User: The target is 2-oxo-4-hydroxy-4-carboxy-5-ureidoimidazoline decarboxylase from Portuninae, paired with a 71-residue minibinder.

Target sequence: MSHVNSLSDEDFITTFGNLVENCPLVAASVVSCRPFNSLMHLHAEICSFIDELPLKGREGILRGFSMLGLPSLQQTEESRRESKVAGVPELVKSHGTEFNNLNKSYSLKFGFPFVICTWLNKEEDILHGLRSRLHNSPEEELHTGIEEVKKIALLRLKNLVSDDMDSKM

Starting binder: MLSEEEKEKIKRLEKRISEAIEILADYAKKRVEKAAAKNGKDLLKIFNKLIKKEYEYYKPYDSYIFDLIKQ

The two are predicted to dock like this:
């Protein structure tokens, strides 16, 4: 954590600004909580900020995410790689009509995209999740989606620290 | 393609999208202002740049929803 704690505010936000997809405001909101004593401390501060948001703010967190399996020039590199590893292109090829219809129904029902941490799930689990979570209440699905955001943020954080940064925290 | 009920849902979503940006910005700003009072104003300058960028482009979900209306 010594390296993370010594970054300028700008470099911290640049480095960690996509832990929560397309929402660098979260990194800006936690940078002043330094020094962090561990990865889990940084992750806990991110989660705490998200949990303090009112309902509409948490919906805004979810709206930063891309629609799974839909091409977008705005898709981040992290999102693209995660989707590829989870088999989303194969899912679109084999079940494209059902997948697109479920994504549309989900998006119109809830007002935010379907979010699932693909590092923990496989393509069959993605379709199953879409089918089953579509029936959740809006309040249940907001909570479930936010929990997936927190998982994604942690896995992205672990990758950043193990790749280009000193992983000893 | 879209029913009238679906078109009404999308109109309500446009308002919700604007409100969400404002709420996120407000909660983030409180953290940034507290830090700026203690450690100087550089973080506030960075924050103001981030907020300006948030208003320049629709996020992918917002674009998807607005494109449904155009069909």
């Amino acid at each position: 954590m010594s390296h993370v704690n010594s970054l300028s505010d700008e470099d911290f936000i640049t480095t960690f600004g996509n832990l929560v997809e397309n929402c660098p405001l979260v990194a800006a909101s936690v940078v002043s909580c330094r020094p962090f004593n561990s990865l889990m401390h940084l992750h806990a501060e991110i989660c705490s900020f998200i949990d303090e948001l009112p309902l509409k703010g948490r919906e805004g967190i979810l709206r930063g995410f891309s629609m799974l399996g839909l091409p977008s020039l705005q898709q981040t590199e992290e999102s693209r790689r995660e989707s590829k590893v989870a088999g989303v292109p194969e899912l679109v090829k084999s079940h494209g009509t059902e997948f697109n219809n479920l994504n549309k129904s989900y998006s119109l029902k809830f007002g935010f995209p379907f979010v699932i941490c693909t590092w923990l799930n496989k393509e069959e689990d993605i379709l199953h999740g879409l089918r089953s979570r579509l029936h959740n209440s809006p309040e249940e699905e907001l909570h479930t989606g936010i929990e997936e955001v927190k998982k994604i943020a942690l896995l992205r954080l672990k990758n950043l620290v193990s790749d280009d940064m000193d992983s000893k925290m | 393609m879209l029913s009238e009920e679906e078109k009404e849902k999308i109109k309500r979503l446009e308002k919700r999208i604007s409100e969400a940006i404002e709420i996120l910005a407000d909660y983030a700003k409180k953290r940034v202002e507290k830090a700026a009072a203690k450690n100087g104003k550089d973080l506030l300058k960075i924050f103001n740049k981030l907020i300006k960028k948030e208003y320049e482009y629709y996020k992918p979900y917002d674009s998807y929803i607005f494109d449904l209306i155009k069909q």

What is the site like?

Reply: It is mostly helical. The binder's two helices cover a hydrophobic patch at target L25, F49 and L53, a charged stretch around K56, E59 and R63, and the loop at F110 to P113. All structures and outcomes here are computed, not measured.

User: What does the first trial, I65->L and L68->Q, do?

Reply: It is a predicted gain and becomes the best design so far. The pose shifts. Where I65 only grazed the target, L65 rests against target M67, F112 and P113. Residue 68 leaves target K104, and its new amide hydrogen-bonds to the backbone of target M67, L70 and P71. Either edit could be responsible.

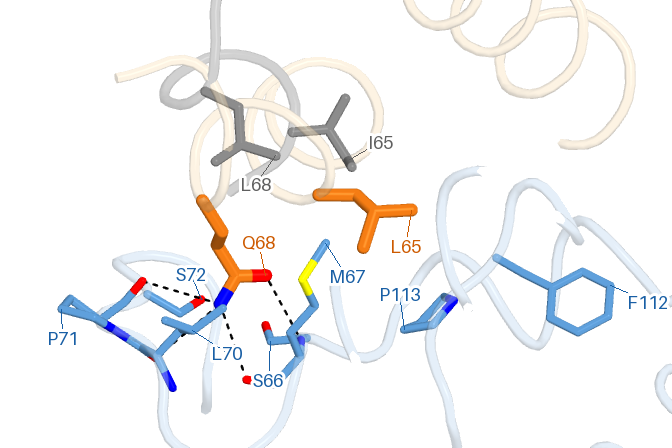
L68->Q and I65->L near target M67, L70 and F112, with old side chains gray, new ones orange and target residues blue. The close-ups each come from a single predicted structure, whose polar contacts are dashed; only those that persist from model to model count as bonds in the text.

User: Next, N39->H, Y57->I and D62->E?

Reply: This ranks higher, and all three carry forward. None of the old residues had a steady contact. With another shift in pose, I57 settles against target N22 and G64, H39 brushes target S32, and E62 stays free. The added packing may help, but no edit is isolated.

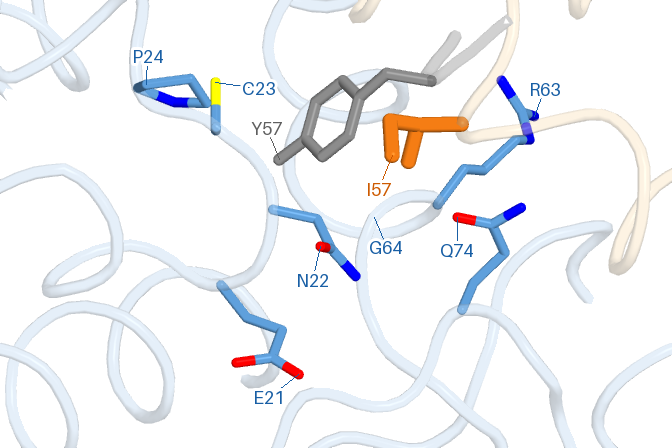
Y57->I near target N22 and G64.

User: And Y27->I, L50->H, Y64->D and Q68->E?

Reply: A large predicted loss, with no reliable pose. In the best design so far, Y27 covers target F49 and L53, L50 meets target P24, Y64 meets target M67 and L70, and Q68 now lies by target K104 and L108. Smaller or more polar replacements plausibly weaken several hydrophobic contacts at once.

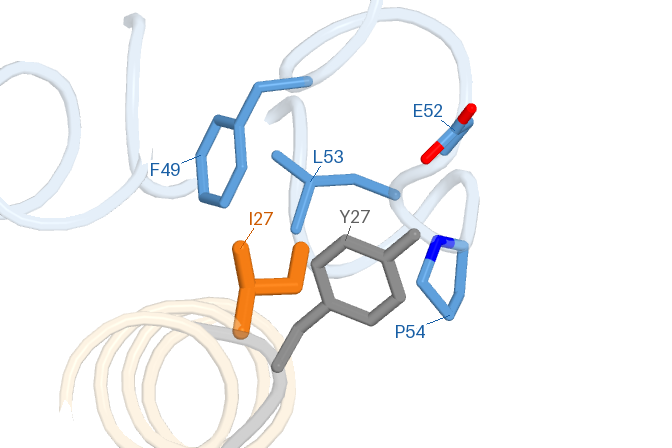
Y27->I on the earlier pose, near target F49 and L53.

User: What about I17->V with Y58->H?

Reply: The pair is far inferior by the score. V17 keeps the contact with target R63, and H58 sits closer to it than tyrosine did. Binder Y61 loses its packing with target S107 and G111, but the contacts don't explain so large a drop.

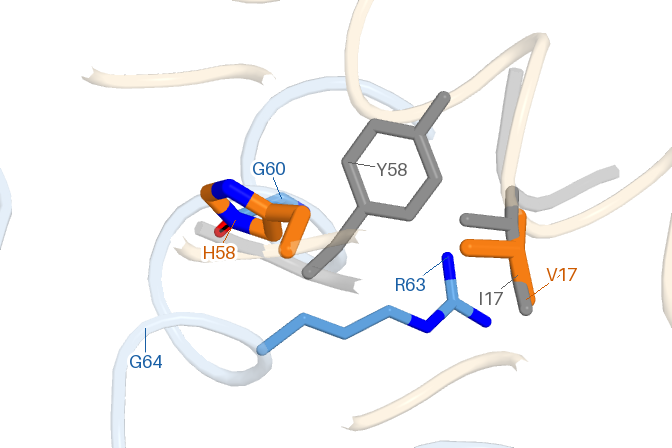
Y58->H and I17->V near target G60 and R63.

User: How do I23->M, L24->F, R31->L and Q68->R fare?

Reply: They rank far lower, and the binder cannot be placed with confidence. I23 lay along target P54, K56 and G57, and L24 against target F49, L53 and I61, where a ring may not fit. Leucine cannot reproduce R31's salt bridge to target E52, and R68 could repel target K104.

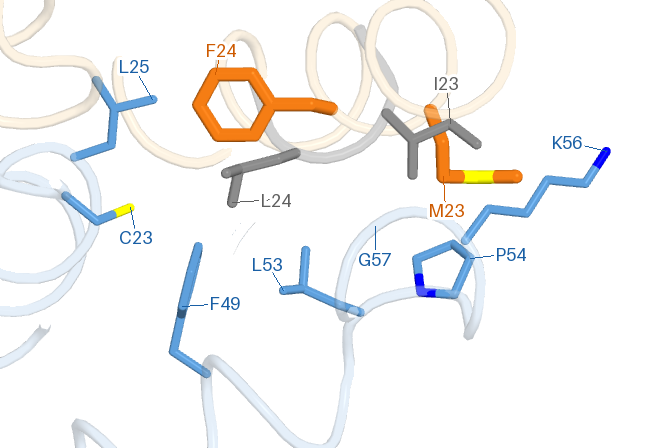
L24->F and I23->M on the earlier pose, near target F49, L53 and P54.

User: Then R16->E, I17->E, A20->S and Q68->E?

Reply: This is computed to be strongly unfavorable. Reversing the charge at 16 removes a salt bridge to target E59 and a hydrogen bond to the target F110 backbone. S20 gains a hydrogen bond to target R63, E17 stays against that residue, and E68 moves to target L70. Added acids near target E59 may be costly.

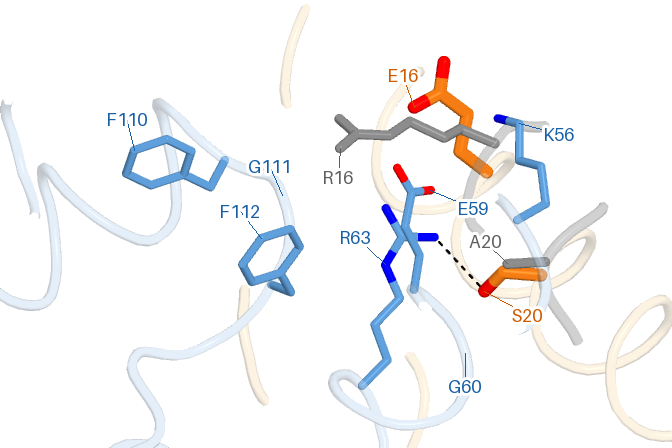
A20->S and R16->E near target E59, R63 and F110.

User: What happens with I17->V, A20->G and I23->T?

Reply: The rank is essentially unchanged, so the edits are not kept. V17 still meets target R63, G20 skims the target helix as alanine did, and T23 retains target P54, K56 and G57. Smaller residues seem tolerated along this stretch.

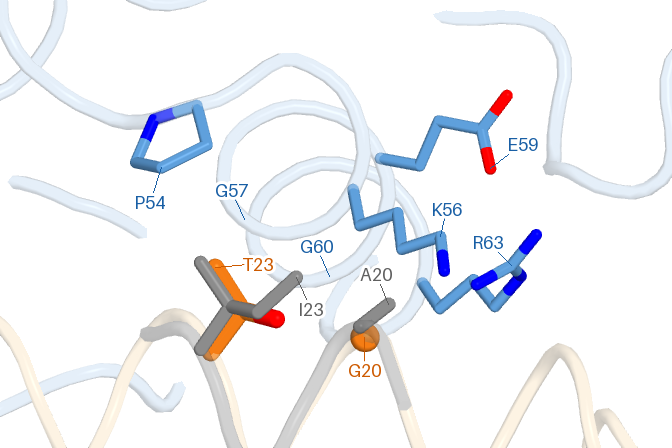
I23->T and A20->G near target P54, K56 and G57.

User: And L43->F with L50->E?

Reply: It is expected to be a much weaker binder, in a different pose. L43 touched target D9 and V31, and L50 touched target P24; neither replacement finds a lasting contact. Extra bulk at 43 or a charge against proline could dislodge the second helix.

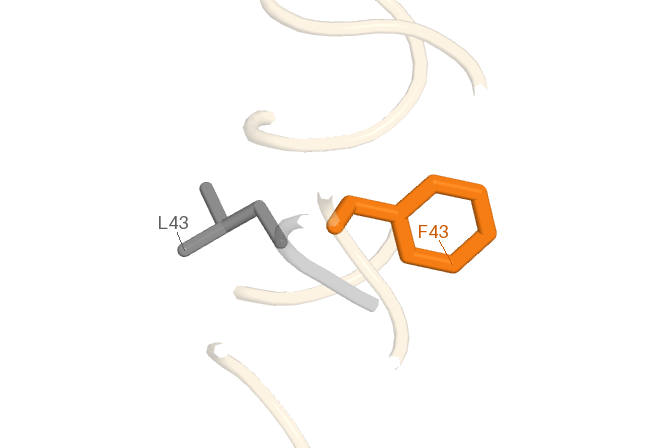
L43->F, with the old binder laid onto the new pose and no target residue close enough to draw.

User: What of H39->Y, I51->W and Y61->W?

Reply: The result is far inferior by the score, and its placement is uncertain. H39 and I51 only brushed target S32 and L25. Y61, however, nestled among target R63, M67 and G111 to P113, hydrogen-bonding to target S107 and the F112 backbone. Tryptophan lacks that hydroxyl and may be too large, though all three edits add bulk.

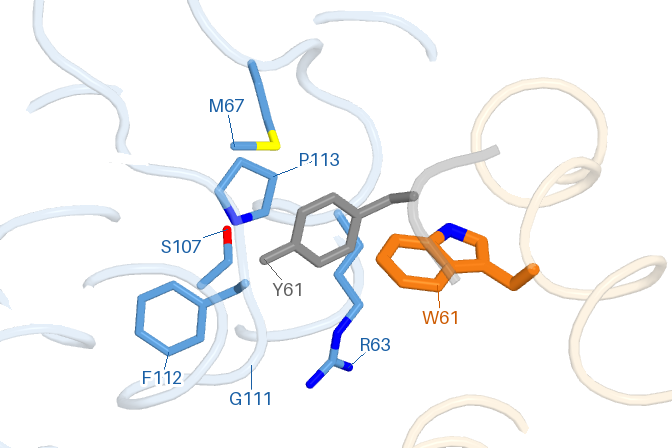
Y61->W on the earlier pose, near target R63, S107 and F112.

User: How about I17->Y, L65->Y and Q71->D?

Reply: The predicted loss is large. Y17 adds hydrogen bonds to the backbone of target G111 and F112, and Y65 adds one to target S107, where leucine only packed. D71 gives up a faint touch on target K104. Binder V32 and E54 lose contacts elsewhere, so the rings may unseat the rest.

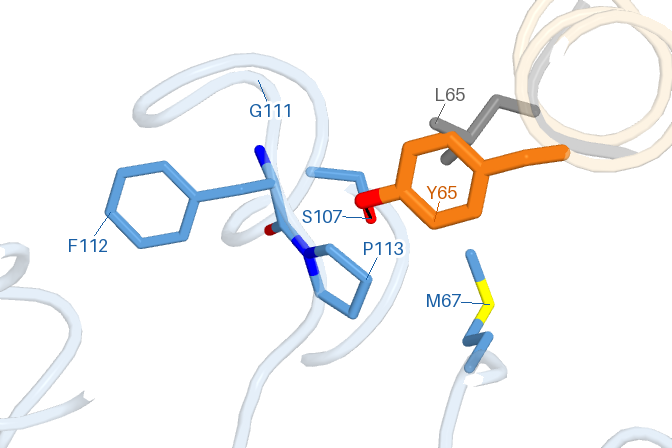
L65->Y near target M67, S107 and P113.

User: And A28->V with R31->P?

Reply: These rank much lower and yield no dependable pose. Binder A28 fitted against target L25 and F49, perhaps with little spare room. Proline removes R31's bonds to target E52 and the S29 backbone, and probably distorts the first helix.

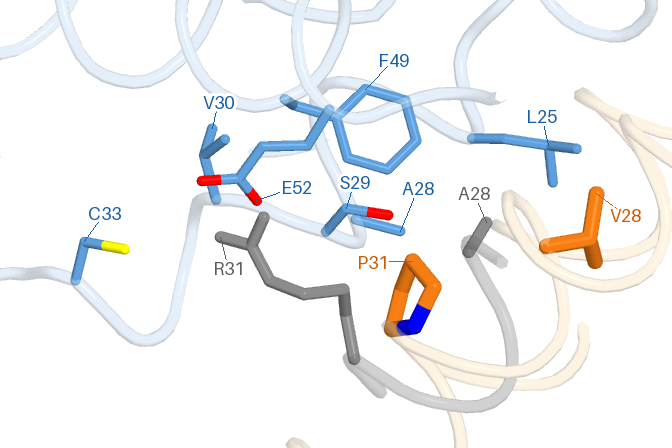
R31->P and A28->V on the earlier pose, near target S29, F49 and E52.

User: What do Y27->N and I57->F do?

Reply: They are computed to be very unfavorable. N27 still reaches target F49 and L53 but loses the hydrogen bond to target E52, and a small amide covers hydrophobic surface poorly. F57 keeps target N22 but loses G64. Either may matter.

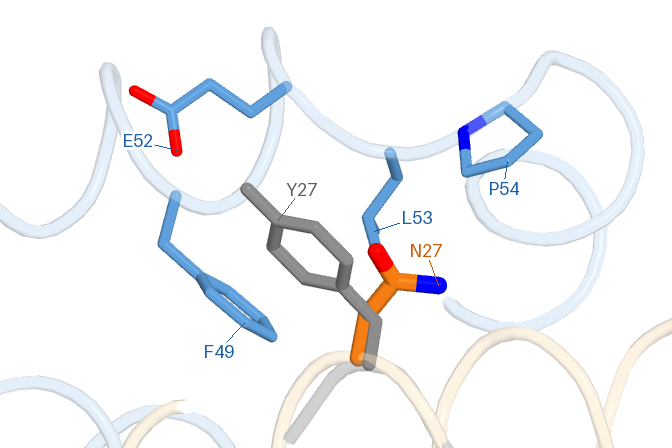
Y27->N near target F49, E52 and L53.

User: Next, A28->L, V32->P and Y61->R?

Reply: Another large predicted loss. The pose changes, and all three positions leave the target, including binder V32's contact with target A28. Leucine may crowd target F49, proline can break the helix, and R61 would bring a positive charge beside target R63.

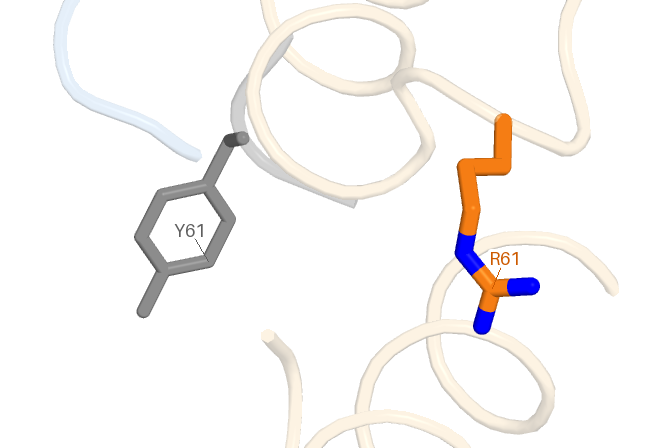
Y61->R, with the old binder laid onto the new pose and no target residue close enough to draw.

User: What about E6->K, A20->G, Y58->H and P60->L?

Reply: This is superior by the score and becomes the best design so far. H58 hydrogen-bonds to the target G60 backbone and leans on target G60 and R63, whereas Y58 hardly engaged. G20 may let the helices sit closer. K6 stays free, and L60 loosens proline's contact with target Q74. Since Y58->H appeared in a loss and A20->G in a tie, their effects may depend on the accompanying edits.

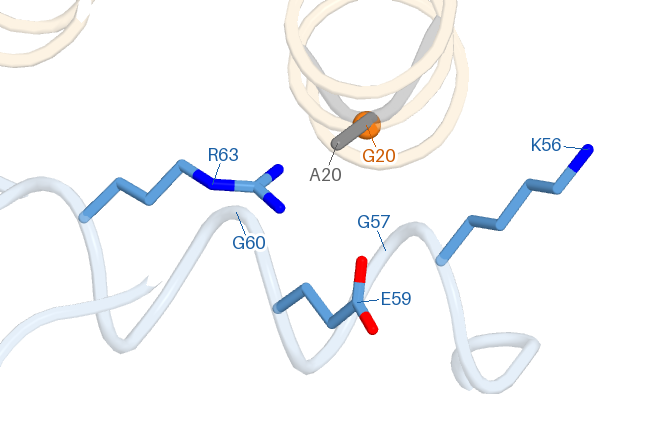
A20->G near target K56, G57 and G60.

User: And K9->Y, L50->M and Y64->T?

Reply: That ranks lower. Previously free, position 9 now reaches target L108, and M50 adds target I13 to P24. But T64 keeps only target M67, losing L70, and binder Y61 loses its hydrogen bond to target S107. Those losses may outweigh the additions.

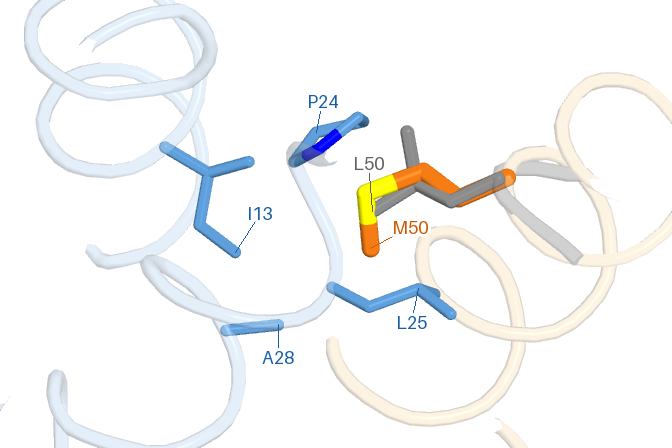
L50->M near target I13 and P24.

User: How do R16->H, Y27->M and I57->V compare?

Reply: The variant is expected to be a weaker binder. H16 gives up arginine's bonds to target E59 and F110. M27 holds target F49, E52 and L53 but misses P54, while V57 keeps isoleucine's partners. That suggests the cost lies at 16 or 27.

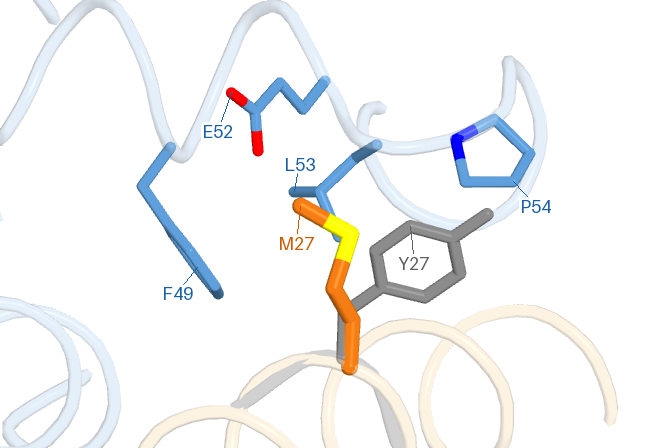
Y27->M near target F49, L53 and P54.

User: Then I17->E, R31->Q and I57->N?

Reply: It is much inferior by the score. E17 gains a salt bridge to target R63, but neutral Q31 loses the one to target E52 and the hydrogen bond to target S29. N57 only grazes target N22 and Q74, where isoleucine sat firmly. The new charge pair apparently does not compensate.

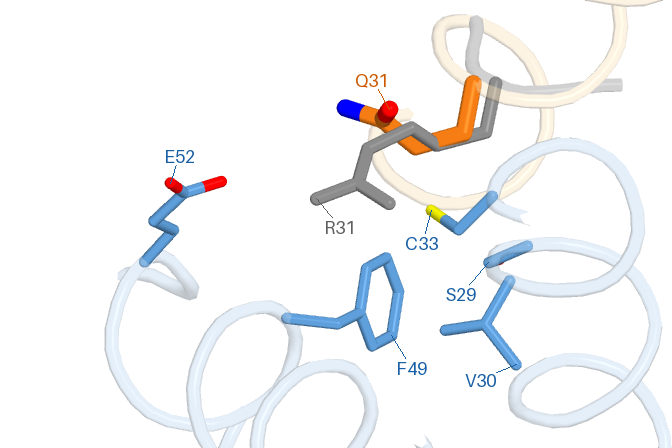
R31->Q near target S29, F49 and E52.

User: What of G20->D, Y27->L, I46->H and F47->Y?

Reply: These are computed to be highly unfavorable. D20 pairs with target R63 but sits near the like charge of target E59, in a spot glycine left open. L27 loses target P54, H46 trades target E10 for I13, and Y47 stays on target L25. Repulsion and reduced cover could both contribute.

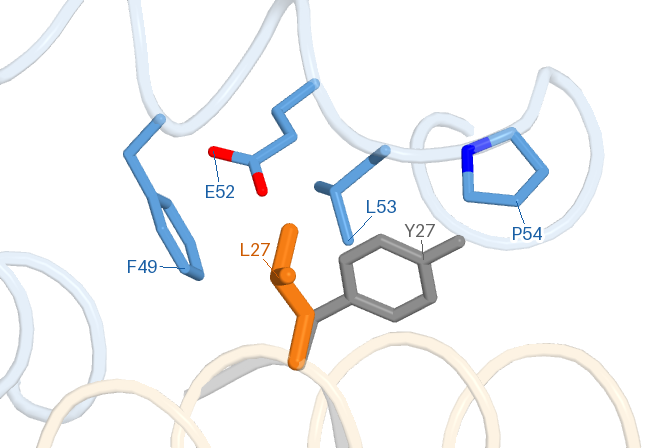
Y27->L near target F49, L53 and P54.

User: And I17->E, V32->I, L60->F and Y64->H?

Reply: They rank far lower. E17 again pairs with target R63, I32 keeps target A28, and F60 engages target Q74 more fully. H64 loses target M67 and scarcely reaches L70, while binder R16 loses its bond to target F110. Every trial with E17 is a large predicted loss, though none tests it alone.

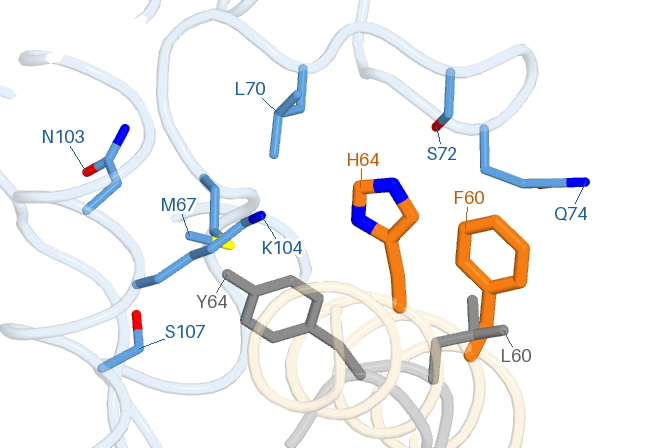
Y64->H and L60->F near target M67, L70 and Q74.

User: Which design is best overall?

Reply: The one from the E6->K, A20->G, Y58->H and P60->L trial, which also carries I65->L, L68->Q, N39->H, Y57->I and D62->E. It ranks far higher than the start, with a confidently predicted interface.

Final binder: MLSEEKKEKIKRLEKRISEGIEILADYAKKRVEKAAAKHGKDLLKIFNKLIKKEYEIHKLYESYLFDQIKQ

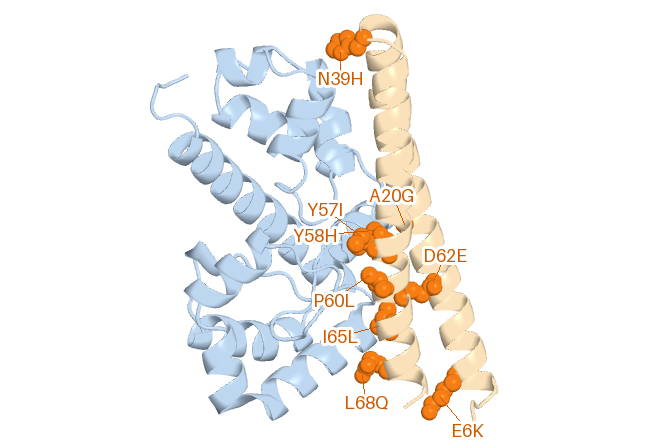
The final complex, target pale blue and binder pale orange, with changed side chains as orange spheres.

User: So what does this target want from a binder?

Reply: Edits came in groups, so single-position preferences are inferences. On the first helix, the predictions favor L24, Y27 and a small A28 over the target's F49 patch, a tiny residue at 20, and arginines at 16 and 31 for target E59 and E52. On the second, they favor hydrophobic L43, F47 and L50 along target V31, L25 and P24, I57 near target G64, and Y61 and L65 at the target's G111 loop, with Y64 covering target M67 and L70.

They disfavor prolines at 31 or 32, acids at 16, 17 or 20, added bulk at 24, 28 or 61, and smaller or polar replacements for Y27 and Y64. Extra hydrogen bonds or salt bridges alone do not ensure a predicted gain.